# Shaping an antibody against a HicA family toxin

How does an antibody grip a surface where greasy side chains lie among charged and polar ones? It has to cover the first kind without stranding the others away from water or a partner. That problem is posed here by the helices, strand and loops of a bacterial HicA family toxin from a type II toxin-antitoxin system.

Target sequence: MTSVEKLFDRFLNCPSGLRYVEIERVLIYVGFQKILAKGSHVKFKHCNLKSDLIIPVHGNDCKSFYKIYVAKIVKKLMYEKSKK

Starting antibody Fv: VH: DVQLQESGPSLVKPSQTLSLTCSVTGDSKKLFLWSWIRKFPGNRLEYMGFVNFFDKSIYNPSLKSRISITRDTSKNQYYLDLNSVTTEDTATYYCANPVIGYWGQGTLVTVSA VL: DIVLTQSPATLSVTPGNSVSLSCRASQSVSENLHWYQQKSHESPRLLIKYASESASGIPSRFSGSGSGTDFTLSINSVETEDFGMYFCQQAVSTPWTFGGGTKLEIK

Here is the predicted structure of the unmutated complex.
Amino acid sequence: MTSVEKLFDRFLNCPSGLRYVEIERVLIYVGFQKILAKGSHVKFKHCNLKSDLIIPVHGNDCKSFYKIYVAKIVKKLMYEKSKK
Amino acid sequence: DVQLQESGPSLVKPSQTLSLTCSVTGDSKKLFLWSWIRKFPGNRLEYMGFVNFFDKSIYNPSLKSRISITRDTSKNQYYLDLNSVTTEDTATYYCANPVIGYWGQGTLVTVSA
Amino acid sequence: DIVLTQSPATLSVTPGNSVSLSCRASQSVSENLHWYQQKSHESPRLLIKYASESASGIPSRFSGSGSGTDFTLSINSVETEDFGMYFCQQAVSTPWTFGGGTKLEIK
């Protein structure tokens, strides 16, 4: 099992325990595209999401609220795929 | 734990469609992206595109009107169709997931009359 | 598109010496930069992931550094088996891109 696969399991179980760079690795692993934006905000796009995902990042990390929110979005995508 | 293997023709005539298959074996449950990459003579690598876990595809704009990448989960396969090929499409084609470092052996496809 | 520019294009080295290969990105890729080795008639082999993390089974003489736009692959005490092509690669945004490569050859 690759390191990002292990990281994905941690992301699903305890996203607040990951640092921002680890969140970014997981998002890329599941198919998000990083869109460069000015300032402290990082934007991600996924072709199966209607809205872009925006994460404020300061000092190489983001607040746990955003980590948990991002994990909920990814879990919802995986659930909706499994229903088809 | 994942193996990727390309199959398909090694010679294609100009103006035809190049069609390749990638067979995926092993623990593929952890794959979210299925991509095609080619290496031209002269060692230039080009990312062609991917199909994701949700069956949506994103293509290199350089190929956008000519390329289709699809998958068949029941066969554990995914496919490349490249339309209207020319000799400039002669390359070694790889199925791959470069985010996690899985690559097939590659297959040389020559486009020649 | 994020352009990855590798330098030098060719690097001649006597086995036993150490070398550094450069990759520069046209936009920040943070640490999402990977290094591959490709020998003749082989598939690309992942050496370094996420700028500095060694891939499984890679000899310790390979190391990576950098973040943002400037990245380096270092090979300490080059061995004869190390000769071949080296590519950097980003997958942070589509289209994913590769550098033009550095050919490592015997001096």

All structures and binding effects described here are computed predictions, and none is measured. Antibody residues are marked VH or VL, unmarked residues belong to the target, and numbering is sequential along each chain. Each design makes swaps in the template, the best design so far.

## What do VL Q27Y, VL K49H and VL Y50M do?

Predicted affinity is about the same, so the template stands. VL Y27 still rests on L36 and adds a hydrogen bond to the A37 backbone. VL H49 keeps the bond to S3, while VL M50 reaches V21 as well as R25. The extra contacts bring no clear advantage.

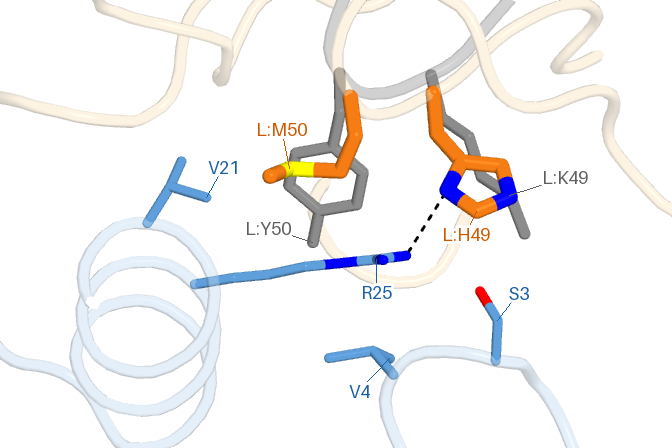
VL Y50M and VL K49H near S3, V4, V21 and R25, with old side chains gray, new ones orange and target residues blue. Dashes in these pictures mark polar contacts in a single prediction; the discussion ignores those that don't recur across predictions.

## How do VH L33E, VH F54I and VL S93V fare?

They are predicted to weaken binding greatly. In the template, VH L33 lies against G31, VH F54 meets H46, N48, L77 and K81, and VL S93 grazes Q33 and K34. The new design cannot be placed reliably, so a buried charge or the missing ring is only a possible cause.

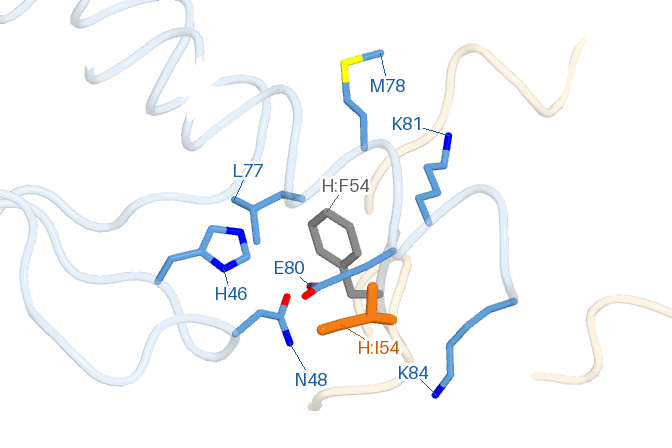
VH F54I near H46, N48, L77 and K81.

## What follows from VH F54W, VL N32L and VL Y50W?

This design comes out ahead in the prediction and becomes the template. In CDR-H2, VH W54 keeps the phenylalanine's partners and adds a hydrogen bond to the L77 backbone, which tryptophan's ring NH can supply. VL L32 trades a hydrogen bond to E24 for packing against E24 and I28, and VL W50 stays on R25. Fuller coverage of these helices plausibly helps, though no swap can be credited alone.

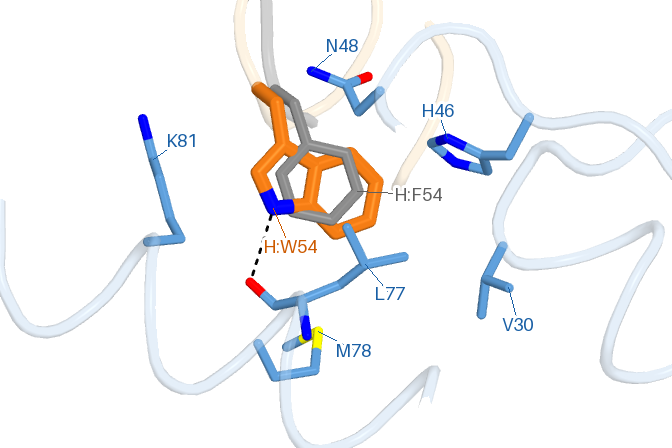
VH F54W among V30, H46, N48, L77, M78 and K81.

## What happens with VH F32L and VH N52L?

Predicted affinity is far lower, and no dependable arrangement emerges. The template's VH F32, in CDR-H1, nestles among F8, Y29, V30 and M78, while VH N52 hydrogen-bonds to N48. Leucine may fill that hydrophobic patch less well, and its side chain cannot replace the bond.

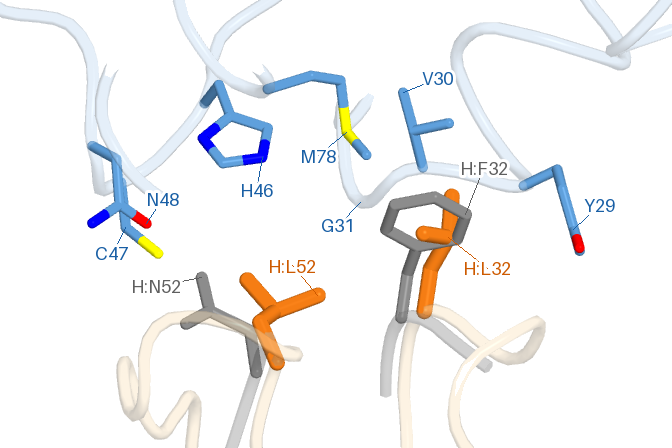
VH F32L and VH N52L, overlaid on the template's pose, near Y29, V30, N48 and M78.

## Where do VL W50Y and VL V92I lead?

The pair is predicted to weaken binding. Either ring at VL 50 lies against R25. In CDR-L3, VL I92 gains contact with L36 but loses valine's backbone-to-backbone hydrogen bond with K34. That loss may matter, although contacts with G31, T2 and S3 also disappear.

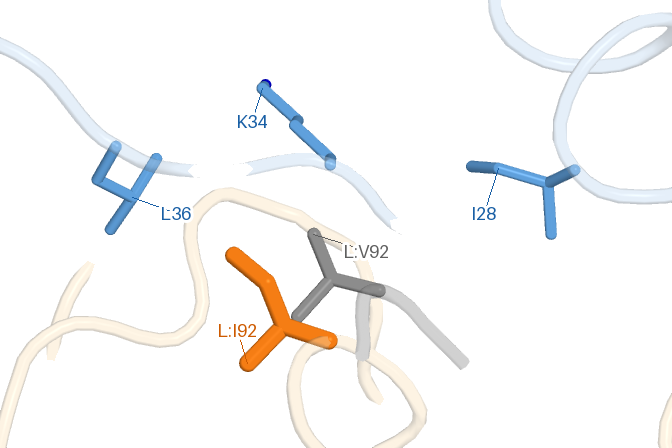
VL V92I beside I28, K34 and L36.

## What about VH N52D, VH Y102Q and VL V92S?

The design falls far behind in the prediction. VH D52 bonds to H46 instead of N48, VH Q102 gives up the tyrosine's contact with T2, and VL S92 loses the bond to K34, now only brushing it. VH K30 and VH F32 also lose contacts with Y29, suggesting a wider disturbance.

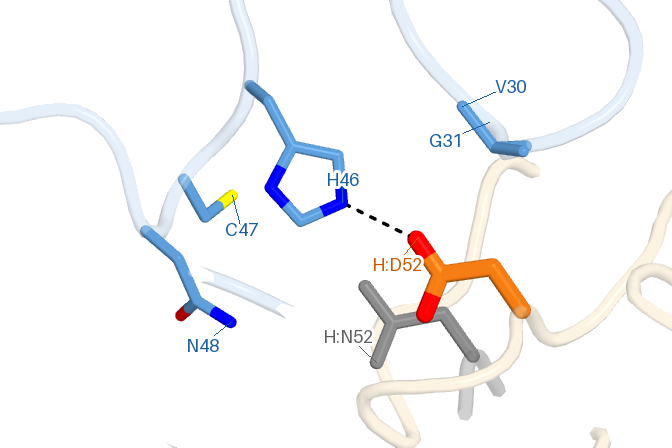
VH N52D near H46, C47 and N48.

## How do VH I100L and VL W96Y compare with the template?

Predicted affinity is higher, and both swaps carry forward. In CDR-H3, VH L100 sits against Y29 as isoleucine does. VL Y96 skims F32 and Q33, where tryptophan has no lasting contact. A subtler fit is possible, but the contacts do not explain the gain.

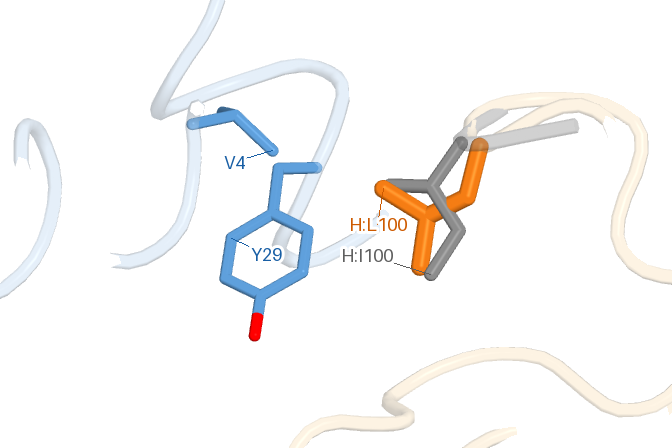
VH I100L beside V4 and Y29.

## What comes of VL S30N and VL L32F?

These CDR-L1 swaps come out behind in the prediction. VL N30 preserves serine's hydrogen bond to K34, and VL F32 adds R25 to leucine's partners, E24 and I28. The ring may be too bulky, but no lost contact accounts for the result.

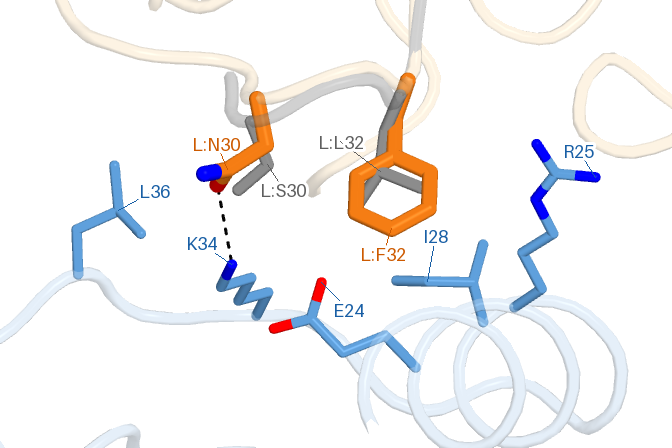
VL L32F and VL S30N near E24, R25, I28 and K34.

## What is the effect of VL E31Q and VL V92K?

Predicted affinity is lower. Neutral VL Q31 forfeits the salt bridge to R25. VL K92 keeps valine's backbone bond and packing with K34, but brings a positive charge near that lysine. Either electrostatic change could be responsible.

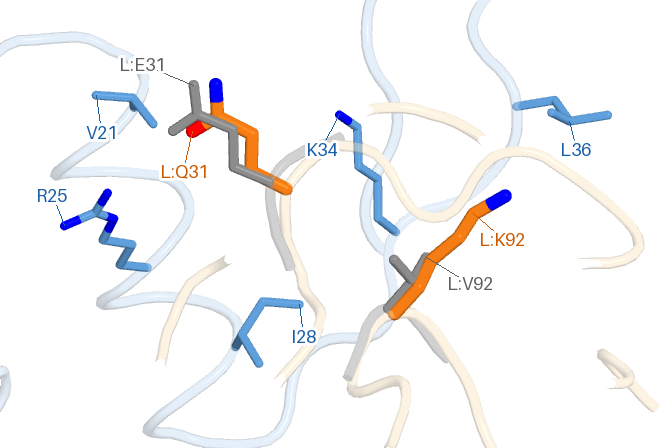
VL V92K and VL E31Q near V21, R25 and K34.

## How do VH W54N and VL V92Y turn out?

They are predicted to weaken binding sharply. VH N54 still touches N48 and bonds to K84, but abandons tryptophan's contacts with H46, L77, M78 and K81. VL Y92 rests on K34 without the backbone bond. Both losses probably contribute.

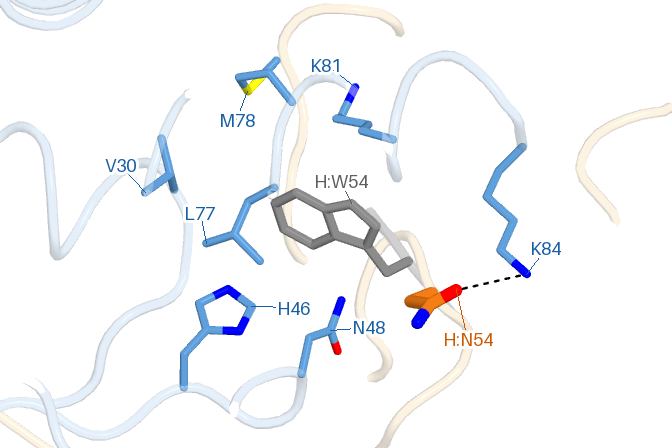
VH W54N near H46, N48, L77, K81 and K84.

## What do VH I58L and VL A91G bring?

The prediction is essentially level, and the template stays. VH L58 retains contact with C47 and adds Q33, while VL 91 only grazes I28 with or without its methyl group. These modest changes seem tolerated together.

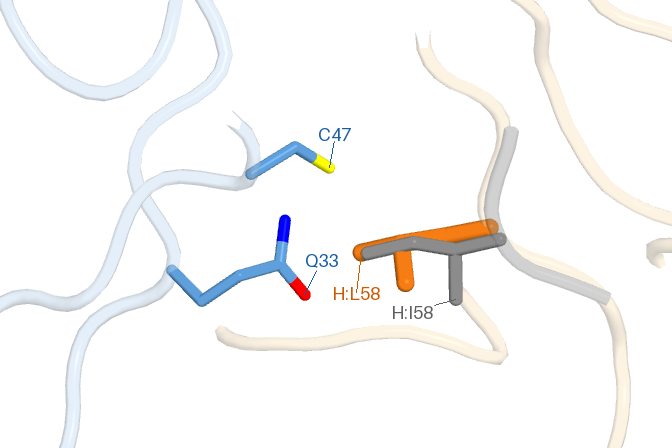
VH I58L beside Q33 and C47.

## What happens with VH L33F and VL S30R?

Predicted affinity is much lower. VH F33 makes only glancing contact around G31, much as leucine does. VL R30 gains a salt bridge to E24, but replaces serine's hydrogen bond to K34 with a nearby like charge. Repulsion or poorly accommodated bulk may outweigh the new bridge.

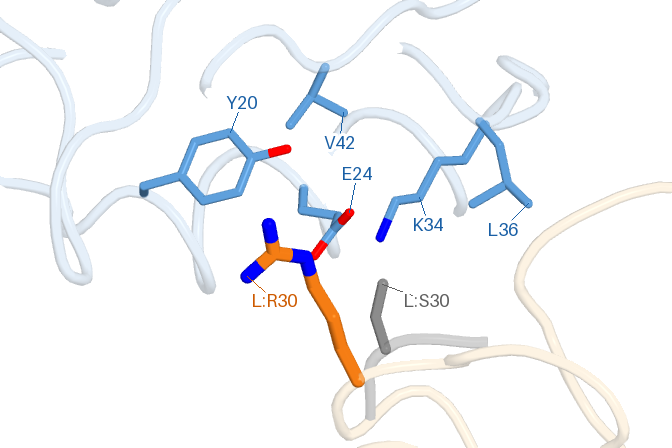
VL S30R near E24, K34 and L36.

## Where do VL W50Q and VL S93Y leave the design?

It lands far behind in the prediction. VL Q50 stays against R25 and adds a hydrogen bond, though without tryptophan's broad face. At VL 93, contact moves from Q33 to K34, I35 and L36. Meanwhile VL S30 and VL V92 lose their bonds to K34, suggesting that the fit along the strand is disrupted.

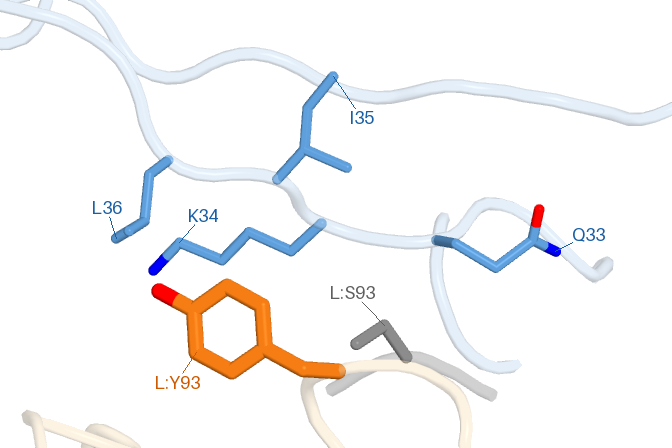
VL S93Y along Q33, K34, I35 and L36.

## How do VH L33M and VL L32E fare?

The swaps are predicted to weaken binding greatly, and the modelled complex is too uncertain to read. In the template, VH L33 brushes G31 and VL L32 covers E24 and I28. A glutamate beside E24 could be repelled, but that remains an inference.

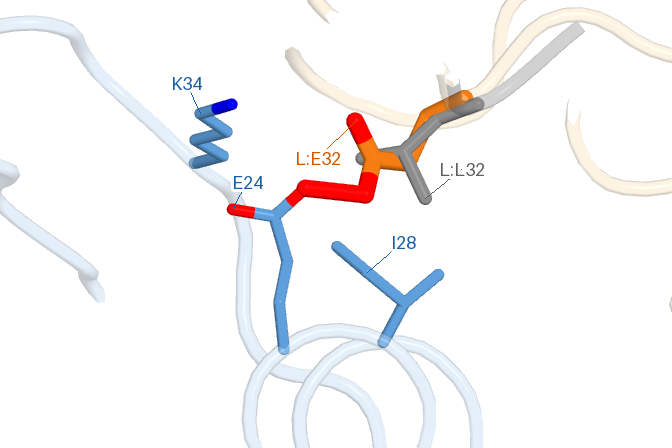
VL L32E near E24, I28 and K34.

## What follows from VH V99I and VL A91F?

The pair is predicted to strengthen binding and joins the template. VH I99 keeps valine's contact with I28, which VL F91, like alanine, scarcely reaches. Elsewhere, hydrogen bonds return between VL K49 and S3 and between VL T94 and Q33. The larger side chains may settle the loops, since their own contacts do not explain the gain.

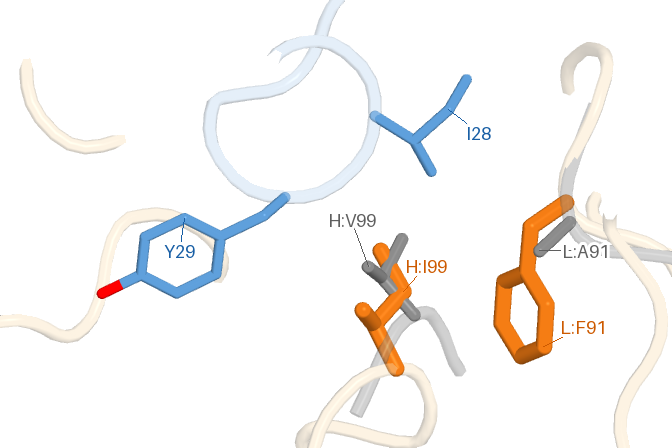
VH V99I and VL A91F beside I28 and Y29.

## What do VH L100V and VL V92Q do?

Predicted affinity is lower, so neither is kept. VH V100 retains Y29 and adds V4. VL Q92 bonds to the K34 backbone, but loses valine's packing and backbone-to-backbone pairing. VH F53 and VH W54 also lose contact with M78, so the cost may be spread across both chains.

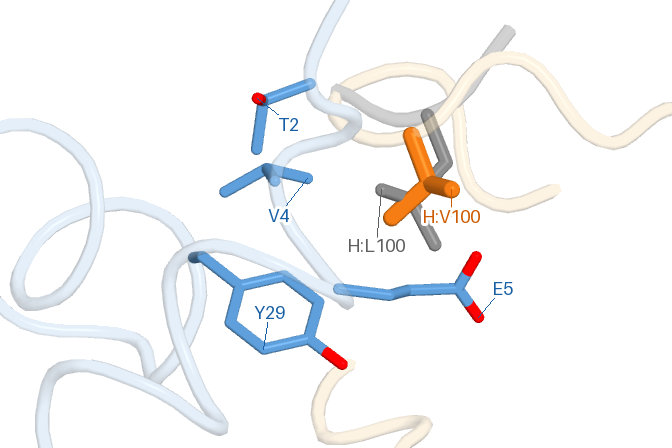
VH L100V near T2, V4, E5 and Y29.

## Which design comes out best overall?

It combines VH F54W, VH V99I and VH I100L with VL N32L, VL Y50W, VL A91F and VL W96Y. Its predicted affinity is far higher than that of the starting antibody, and its interface is modelled with confidence.

Final sequence: VH: DVQLQESGPSLVKPSQTLSLTCSVTGDSKKLFLWSWIRKFPGNRLEYMGFVNFWDKSIYNPSLKSRISITRDTSKNQYYLDLNSVTTEDTATYYCANPILGYWGQGTLVTVSA VL: DIVLTQSPATLSVTPGNSVSLSCRASQSVSELLHWYQQKSHESPRLLIKWASESASGIPSRFSGSGSGTDFTLSINSVETEDFGMYFCQQFVSTPYTFGGGTKLEIK

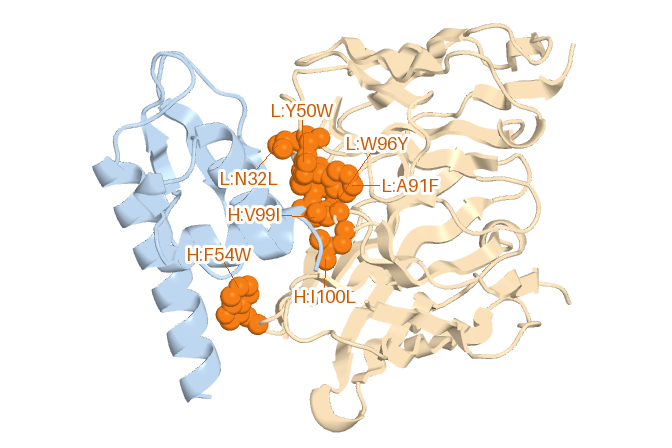
The whole final complex, with the target pale blue, the antibody pale orange and side chains that differ from the start as orange spheres.

## What does this target want from a binder?

On VH, the predictions favor aromatic and aliphatic coverage: VH F32 on the patch of F8, Y29, V30 and M78, VH W54 spanning H46, L77 and K81, and VH I99 and VH L100 on I28 and Y29. VH N52 gives N48 a neutral polar partner.

On VL, they favor medium-sized, hydrophobic VL L32 over I28, with aromatic VL W50 and acidic VL E53 at R25. Small VL S30, VL V92 and VL T94 hydrogen-bond along Q33 and K34. VL F91 and VL Y96 accompany predicted gains despite little direct contact.

The predictions disfavor designs that remove the rings at VH 32 or VH 54, replace VH L33, VH N52 or VL V92, or put like charges beside E24 or K34. Because every swap comes with others, these preferences are firmer for the combinations than for any single residue.